# Mutating a nanobody against a bacterial YdhG-like domain-containing protein

Target, a YdhG-like domain-containing protein: MTAAATPSASGSSASTASSTPPDIDAYIAGRPAEVRELLQQLRERIHAAVPDAGETIKYGMPTFELPNGYRMYFAAWAKHVGIYPVPRGGDDVEAALAEYRHAKDTVRFPLREPIPWELVDRIALLLAARRKS

Starting nanobody, numbered sequentially along the chain: QVQLQESGGGLVQAGGSLRLSCAASGTISTFLFAGWYRQAPGKERELVAGIFFPYYTNYADSVKSRFTISRDNAKNTVYLQMNSLKPEDTAVYYCAADLYGSGATDYWGQGTQVTVSS

Predicted starting complex, target first:
Amino acid sequence: MTAAATPSASGSSASTASSTPPDIDAYIAGRPAEVRELLQQLRERIHAAVPDAGETIKYGMPTFELPNGYRMYFAAWAKHVGIYPVPRGGDDVEAALAEYRHAKDTVRFPLREPIPWELVDRIALLLAARRKS
Amino acid sequence: QVQLQESGGGLVQAGGSLRLSCAASGTISTFLFAGWYRQAPGKERELVAGIFFPYYTNYADSVKSRFTISRDNAKNTVYLQMNSLKPEDTAVYYCAADLYGSGATDYWGQGTQVTVSS
């Protein structure tokens, strides 16, 4: 007969190391209160525009997984919401995007101004229409 | 074809510093997003630091103010400066990147071991 001695169950969980939000809900909850509704609206607009879009977190950012295999990221910063990437579209959509475009394939919407929601829809559709080479 | 190669890991005493490097190689590589992740034994892989175009950064709370992520676009390299290292920073550190803003493929390095002795 063998005596089993297992007294060292050190259940000290120091697993507070993960600070990456596990999902978009957690990301939004971690933002300043004044932008949470806006971010939820952005999230809902993307899903309305691309109903089959999935959700995940990449690089600490809200990430949509589009049916064509591309990803769409968004993030809230101190003074703007960024959407990445935003490829070039036709002349009319580019005219509408012009004041919001920044460095290569990035779009910024200032938090001090109303979000142009119809333009957000067009961005989502533009991304969902991309073909992989 | 793009490959990520980490370097700079090793053994260091608590309170010490290390600088990790992640170099992208291949025909054309432009980091849209890059990050350092780490995984300690028995734990899930976690984001440590991320860097986004154009120079926005994000840090895990446990490393904030001690670690700095940066990038050198001319060298296609991302760095993680780790100061005031603690034994709980011991892990394999992985570089990950989204290149060209494709959003379709994550590239990962092979990992580099960081061991912080007390």
């Amino acid at each position: 007969m063998t005596a089993a001695a297992t007294p060292s169950a050190s259940g000290s969980s120091a697993s507070t190391a993960s600070s990456t939000p596990p999902d978009i809900d957690a990301y939004i909850a971690g933002r300043p209160a004044e932008v949470r509704e806006l971010l939820q609206q952005l999230r809902e607009r993307i899903h309305a525009a691309v109903p089959d879009a999935g959700e995940t977190i990449k690089y600490g950012m809200p990430t949509f997984e589009l049916p064509n295999g591309y990803r769409m990221y968004f993030a809230a910063w101190a003074k703007h919401v960024g959407i990445y990437p935003v490829p070039r579209g036709g002349d009319d959509v580019e005219a509408a995007l012009a004041e919001y475009r920044h460095a290569k394939d990035t779009v910024r919407f200032p938090l001090r101004e109303p979000i142009p929601w119809e333009l957000v829809d067009r961005i989502a559709l533009l991304l969902a229409a991309r073909r992989k080479s | 074809q793009v490959q990520l190669q980490e370097s700079g890991g090793g053994l260091v005493q608590a309170g010490g510093s290390l600088r990790l490097s992640c170099a992208a190689s291949g025909t054309i590589s432009t980091f849209l997003f890059a990050g350092w992740y780490r995984q300690a034994p028995g734990k899930e892989r976690e984001l440590v630091a991320g860097i986004f175009f154009p120079y926005y950064t994000n840090y895990a709370d446990s490393v904030k103010s001690r670690f700095t992520i940066s990038r050198d676009n001319a060298k296609n390299t991302v760095y993680l400066q780790m100061n005031s290292l603690k034994p709980e920073d011991t892990a394999v550190y992985y570089c990950a990147a989204d290149l060209y803003g494709s959003g379709a493929t994550d590239y990962w390095g092979q990992g580099t071991q960081v061991t912080v002795s007390s």

None of these binders was made or tested, so every structure and binding effect here is a prediction.

## Round 1: F52E, F53W and S102R

Together, F52E, F53W and S102R are predicted to compromise affinity severely, so the starting nanobody remains the parent sequence. In its CDR2, F52 rests against target Y59, M61 and W77, and F53 against target A103. S102, in CDR3, only grazes target Y70 and R130. The mutant has no reliable modelled pose, but putting a carboxylate into the hydrophobic site of F52 is a plausible cause.

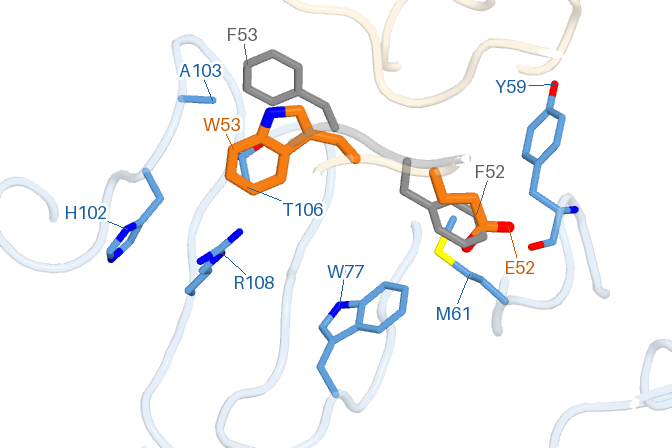
F52E and F53W near target Y59, M61, W77 and A103, with old side chains gray, new ones orange and target residues blue. These views use one predicted model apiece and draw its polar contacts as dashes; some don't hold up in repeat predictions, and the text doesn't count them.

## Round 2: D98G and S102V

Relative to the parent sequence, D98G with S102V weakens the predicted association, and the pair is dropped. Binder D98 hydrogen-bonds to target Y73 and, through its backbone, to target Y59, whereas glycine hardly reaches Y59. V102 gains packing against target Y70 and K132, but the pose shifts and binder F33 leaves target Y73 and Y84. The new packing apparently cannot repay those losses.

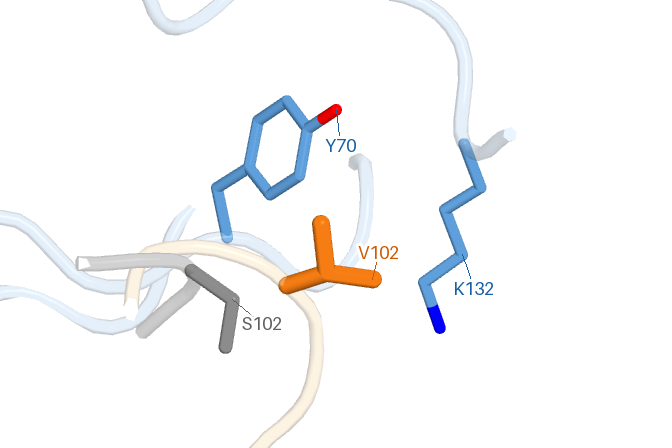
S102V beside target Y70 and K132.

## Round 3: G35D and G103K

The sequence containing G35D and G103K is predicted to bind far more loosely and is discarded. In the parent sequence, G35 brushes target Y59, and G103 makes a backbone-to-backbone hydrogen bond with target R71. The mutant cannot be placed with confidence. Glycine needs little room and allows unusual backbone angles, so a charged side chain may fit poorly at either site.

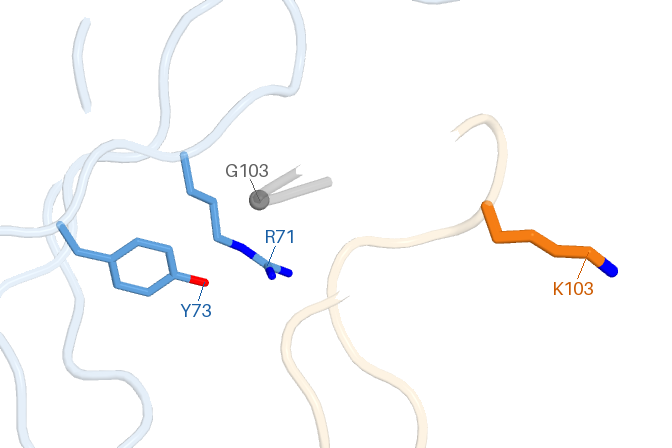
G103K laid onto the parent pose, with target R71 and Y73.

## Round 4: F33D, Y59H and D98W

Should F33D, Y59H and D98W be adopted, the target is expected to be held much more weakly, so the parent sequence stays. Binder F33 contacts target Y59, M61, Y73 and Y84, while D98 bonds to target Y59 and Y73. The binder's own Y59 merely skims target S19. No dependable pose emerges, but charging a hydrophobic contact while replacing a small hydrogen-bond acceptor with a bulky ring probably disrupts the core.

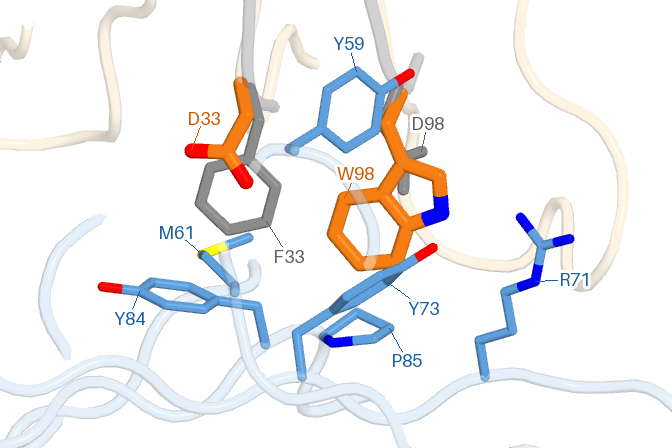
D98W and F33D among target Y59, M61, R71, Y73 and Y84.

## Round 5: F33Y and F52I

Predicted binding deteriorates after F33Y and F52I, and neither is kept. Both original phenylalanines lie against target Y59 and M61. One mutation adds a hydroxyl and the other swaps a flat ring for a branched chain, either of which could disturb the fit. Without a trustworthy pose, the cause stays open.

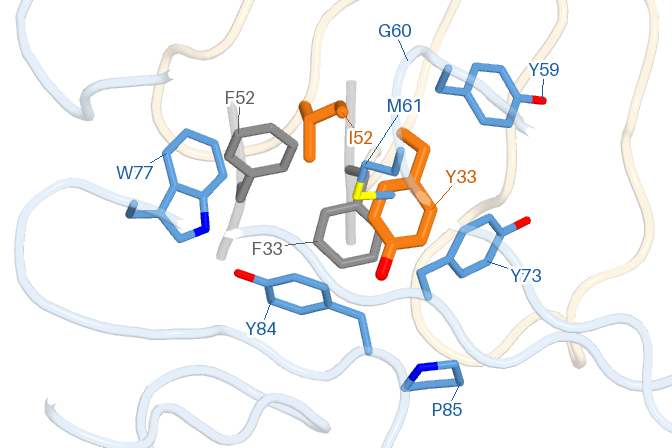
F33Y and F52I with target Y59, M61, Y73, W77 and Y84.

## Round 6: Y56D and D98E

Against the parent sequence, Y56D with D98E likely wins on predicted binding by a wide margin, and both are carried forward. Binder Y56 lay against target W77, H80 and R108 and hydrogen-bonded to H80. Aspartate keeps the W77 contact and the H80 bond, adding a hydrogen bond to target Y84 and a salt bridge to R108. E98, one methylene longer than aspartate, still bonds to target Y59 and Y73 and now reaches target K58.

The pose shifts too, bringing binder L32 onto target Y73 and P85 as F33 leaves target Y73 and Y84. Both acids find a positive partner, which probably explains the gain, though their shares cannot be separated.

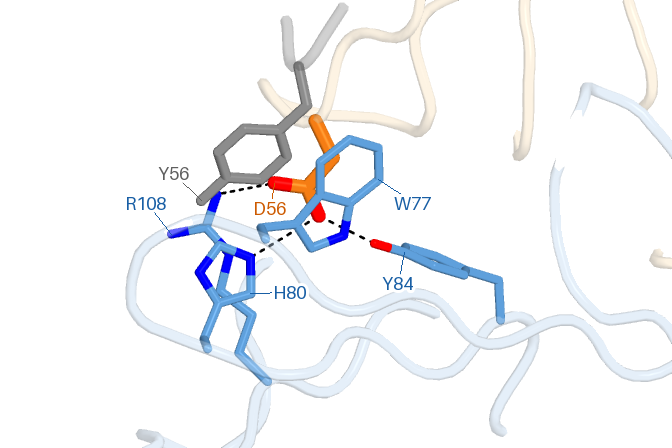
Y56D with target W77, H80, Y84 and R108.

## Round 7: F33Y and F52V

The F33Y and F52V mutations leave predicted affinity about the same, and the parent sequence is retained. Binder F33 now contacts only target Y59, while Y33 also covers M61, Y73 and Y84. The smaller V52 keeps target M61 and Y84 but gives up Y59 and Y73, and binder L32 loses its packing in the shifted pose. Gains and losses seem to cancel.

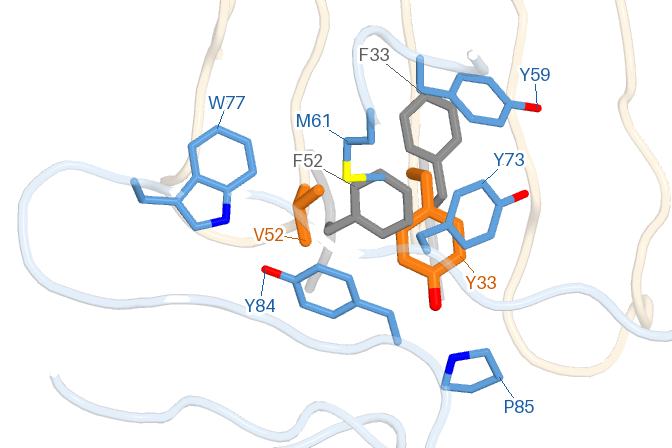
F52V and F33Y against target Y59, M61, Y73 and Y84.

## Round 8: F33Y and N58A

Relative to the parent sequence, F33Y plus N58A weakens the modelled association and is set aside. This time Y33 contacts only target Y59, as phenylalanine does. A58 still touches target W77 but lacks the amide that lets N58 hydrogen-bond to the backbone of target Y59. That missing bond is a reasonable suspect, although the pose also moves and binder E98 trades target K58 for R71.

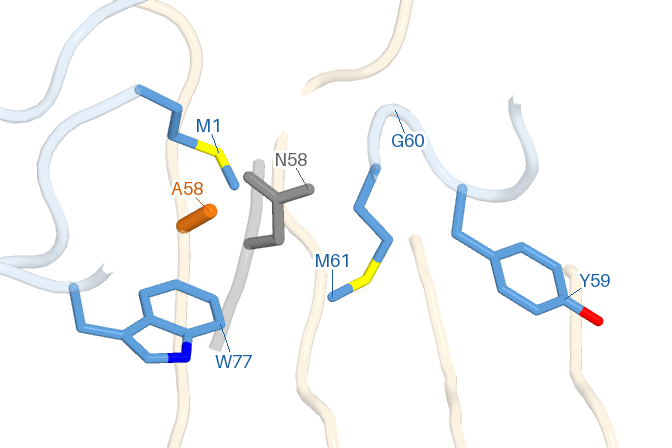
N58A near target Y59, G60, M61 and W77.

## Round 9: F33Y and G103P

The sequence containing F33Y and G103P is computed to bind more loosely, so it goes no further. Y33 again adds no contact. Proline packs against target Y70, where glycine only grazed target R71, but binder L32 loses target Y84 and binder L47 loses target Y59. Proline may constrain CDR3 unfavorably, though its effect is not isolated.

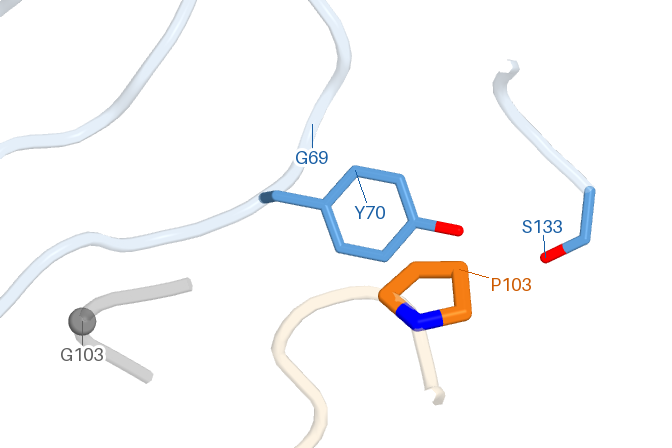
G103P near target G69, Y70 and S133, with the parent binder laid onto the new pose.

## Round 10: N58D and S102T

Should N58D and S102T be adopted, the predicted hold on the target will be far weaker, so both are rejected. Binder S102 has no stable target contact, while N58 bonds to the backbone of target Y59 and touches W77. Aspartate cannot donate a hydrogen bond as asparagine can, and its charge is costly to bury. That is only an inference, since the mutant yields no reliable pose.

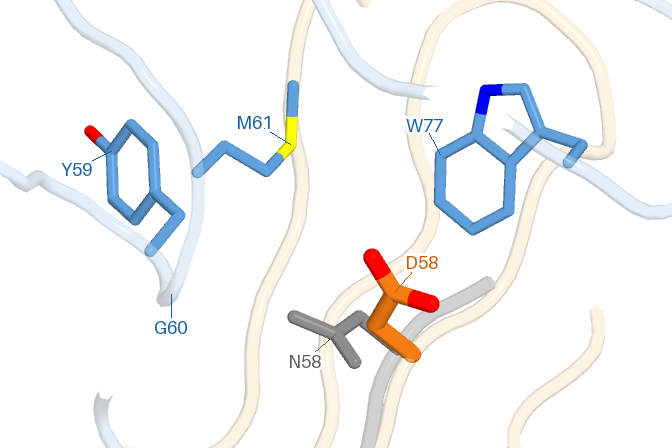
N58D laid onto the parent pose, with target Y59, G60, M61 and W77.

## Round 11: D56R and G101E

Modelled binding deteriorates after D56R and G101E, leaving the parent sequence in place. R56 keeps the contact with target W77 and the bond to H80, but the salt bridge to target R108 gives way to two neighboring positive charges, and the pose shifts. E101 only brushes target Y70 and R130, so the charge reversal is the likelier cause.

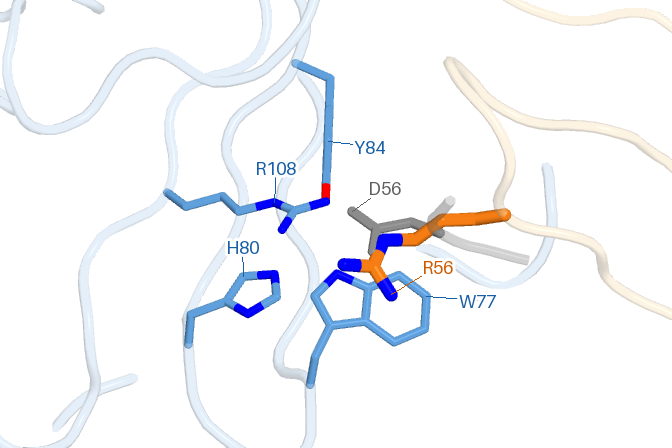
D56R with target W77, H80, Y84 and R108.

## Round 12: D56Y and G101L

Against the parent sequence, D56Y with G101L likely loses on predicted binding and is not kept. In a shifted pose, the restored tyrosine packs against target W77 and Y84 and hydrogen-bonds to H80 and R108, but it cannot form a salt bridge. L101 scarcely meets the target. This fits a preference for an acid at binder position 56, with the caveat that this round and the previous one both also replace G101.

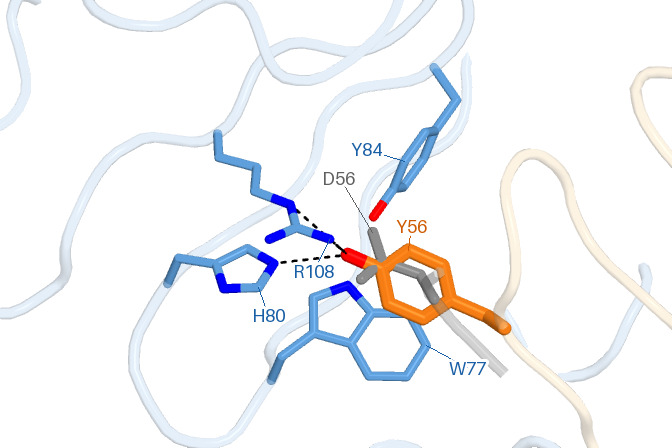
D56Y with target W77, H80, Y84 and R108.

## Round 13: Y100N and S102E

The Y100N and S102E mutations compromise predicted affinity and are dropped. Binder Y100 only skims target P85, whereas N100 hydrogen-bonds to target D105 and R130. Position 102 goes from no lasting contact to a faint one with target Y70. The mutant gains contacts, so they do not explain the result.

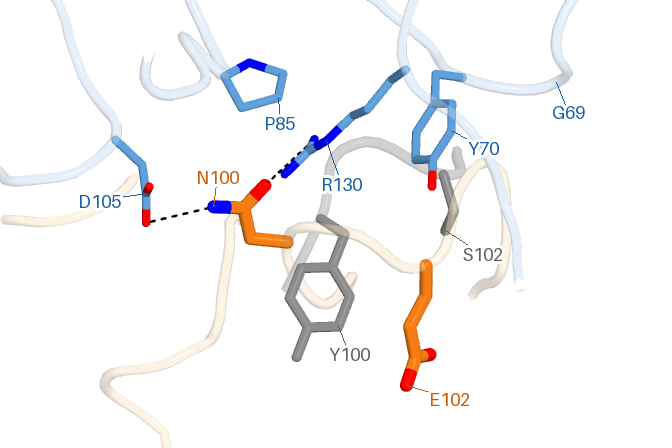
Y100N and S102E near target Y70, P85, D105 and R130.

## Round 14: F52V, F53G and Y55D

Relative to the parent sequence, F52V, F53G and Y55D strengthen the predicted association, and all three are carried forward. Binder Y55 hardly reached target R108, but D55 forms a salt bridge with it and hydrogen-bonds to target H102. V52 keeps target M61 and Y84, exchanging Y59 and Y73 for W77. G53 loses the backbone bond that F53 made to target T106.

Elsewhere, binder E98 and D106 gain salt bridges to target R71, while E98 leaves target K58, and both N58 and E98 lose hydrogen bonds to target Y59. A second acid at target R108 is an attractive explanation for the net gain, but Y55D is never tried alone.

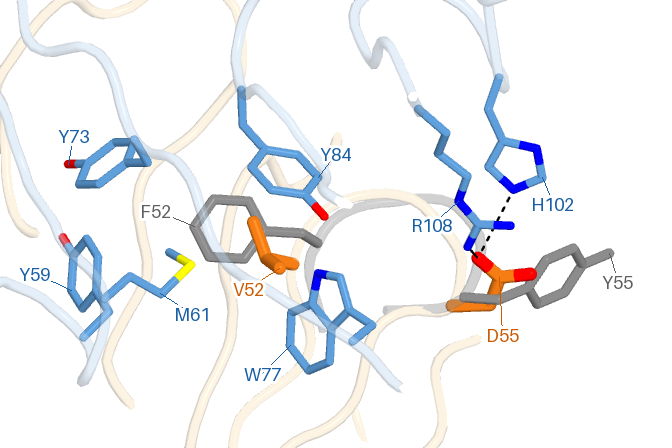
F52V and Y55D with target M61, W77, Y84, H102 and R108.

## Round 15: I28L and T57I

The sequence containing I28L and T57I is predicted to bind more tightly and becomes the parent sequence. Binder position 28 has no persistent target contact before or after, and position 57 only grazes target W77 either way. Binder E98 regains its bond to target Y59, and the G103 backbone gains one to target K132. The mutated residues' own contacts do not explain the improvement, which may be indirect.

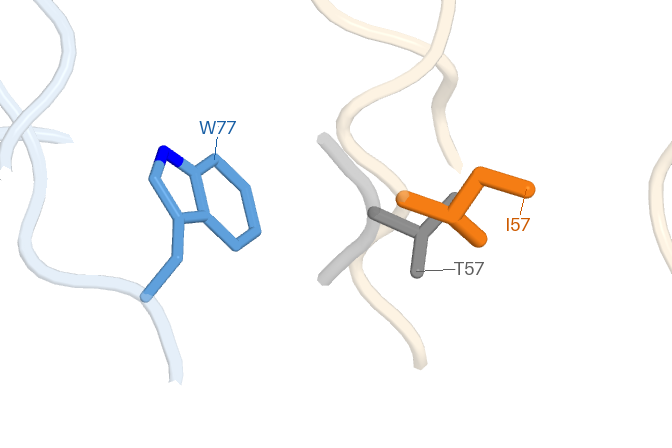
T57I beside target W77.

## The resulting design

The best design overall is the one from round 15. It carries I28L, F52V, F53G, Y55D, Y56D, T57I and D98E, has a confidently modelled interface, and is predicted to bind far better than the starting nanobody.

Final sequence: QVQLQESGGGLVQAGGSLRLSCAASGTLSTFLFAGWYRQAPGKERELVAGIVGPDDINYADSVKSRFTISRDNAKNTVYLQMNSLKPEDTAVYYCAAELYGSGATDYWGQGTQVTVSS

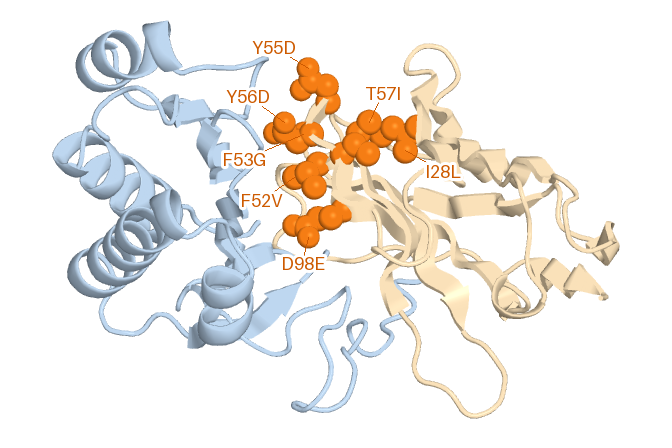
The whole final complex, with the target pale blue, the binder pale orange and side chains that differ from the start as orange spheres.

## What this target wants from a binder

The predictions favor acids facing the target's basic residues. In CDR2, D55 and D56 share target R108, with D55 also bonding to target H102 and D56 to target W77, H80 and Y84. In CDR3, E98 pairs with target R71 and bonds to target Y59 and Y73, while D106 bridges to target K58 and R71.

They also favor hydrophobic side chains on the target's aromatic surface: binder L32 against Y73, Y84 and P85, binder F33 and L47 against Y59, and binder V52 against M61, W77 and Y84. Position 52 does not need a ring, and no variant with tyrosine at 33 improves predicted binding.

Negative charge appears to help only where it has a partner, since variants with an acid at binder position 33, 35, 52 or 58 all fare much worse. The predictions also argue for keeping N58 and G103, and against arginine at 56 or removing the acid at 98. Every round changes several residues at once, so each of these single-position preferences is an inference.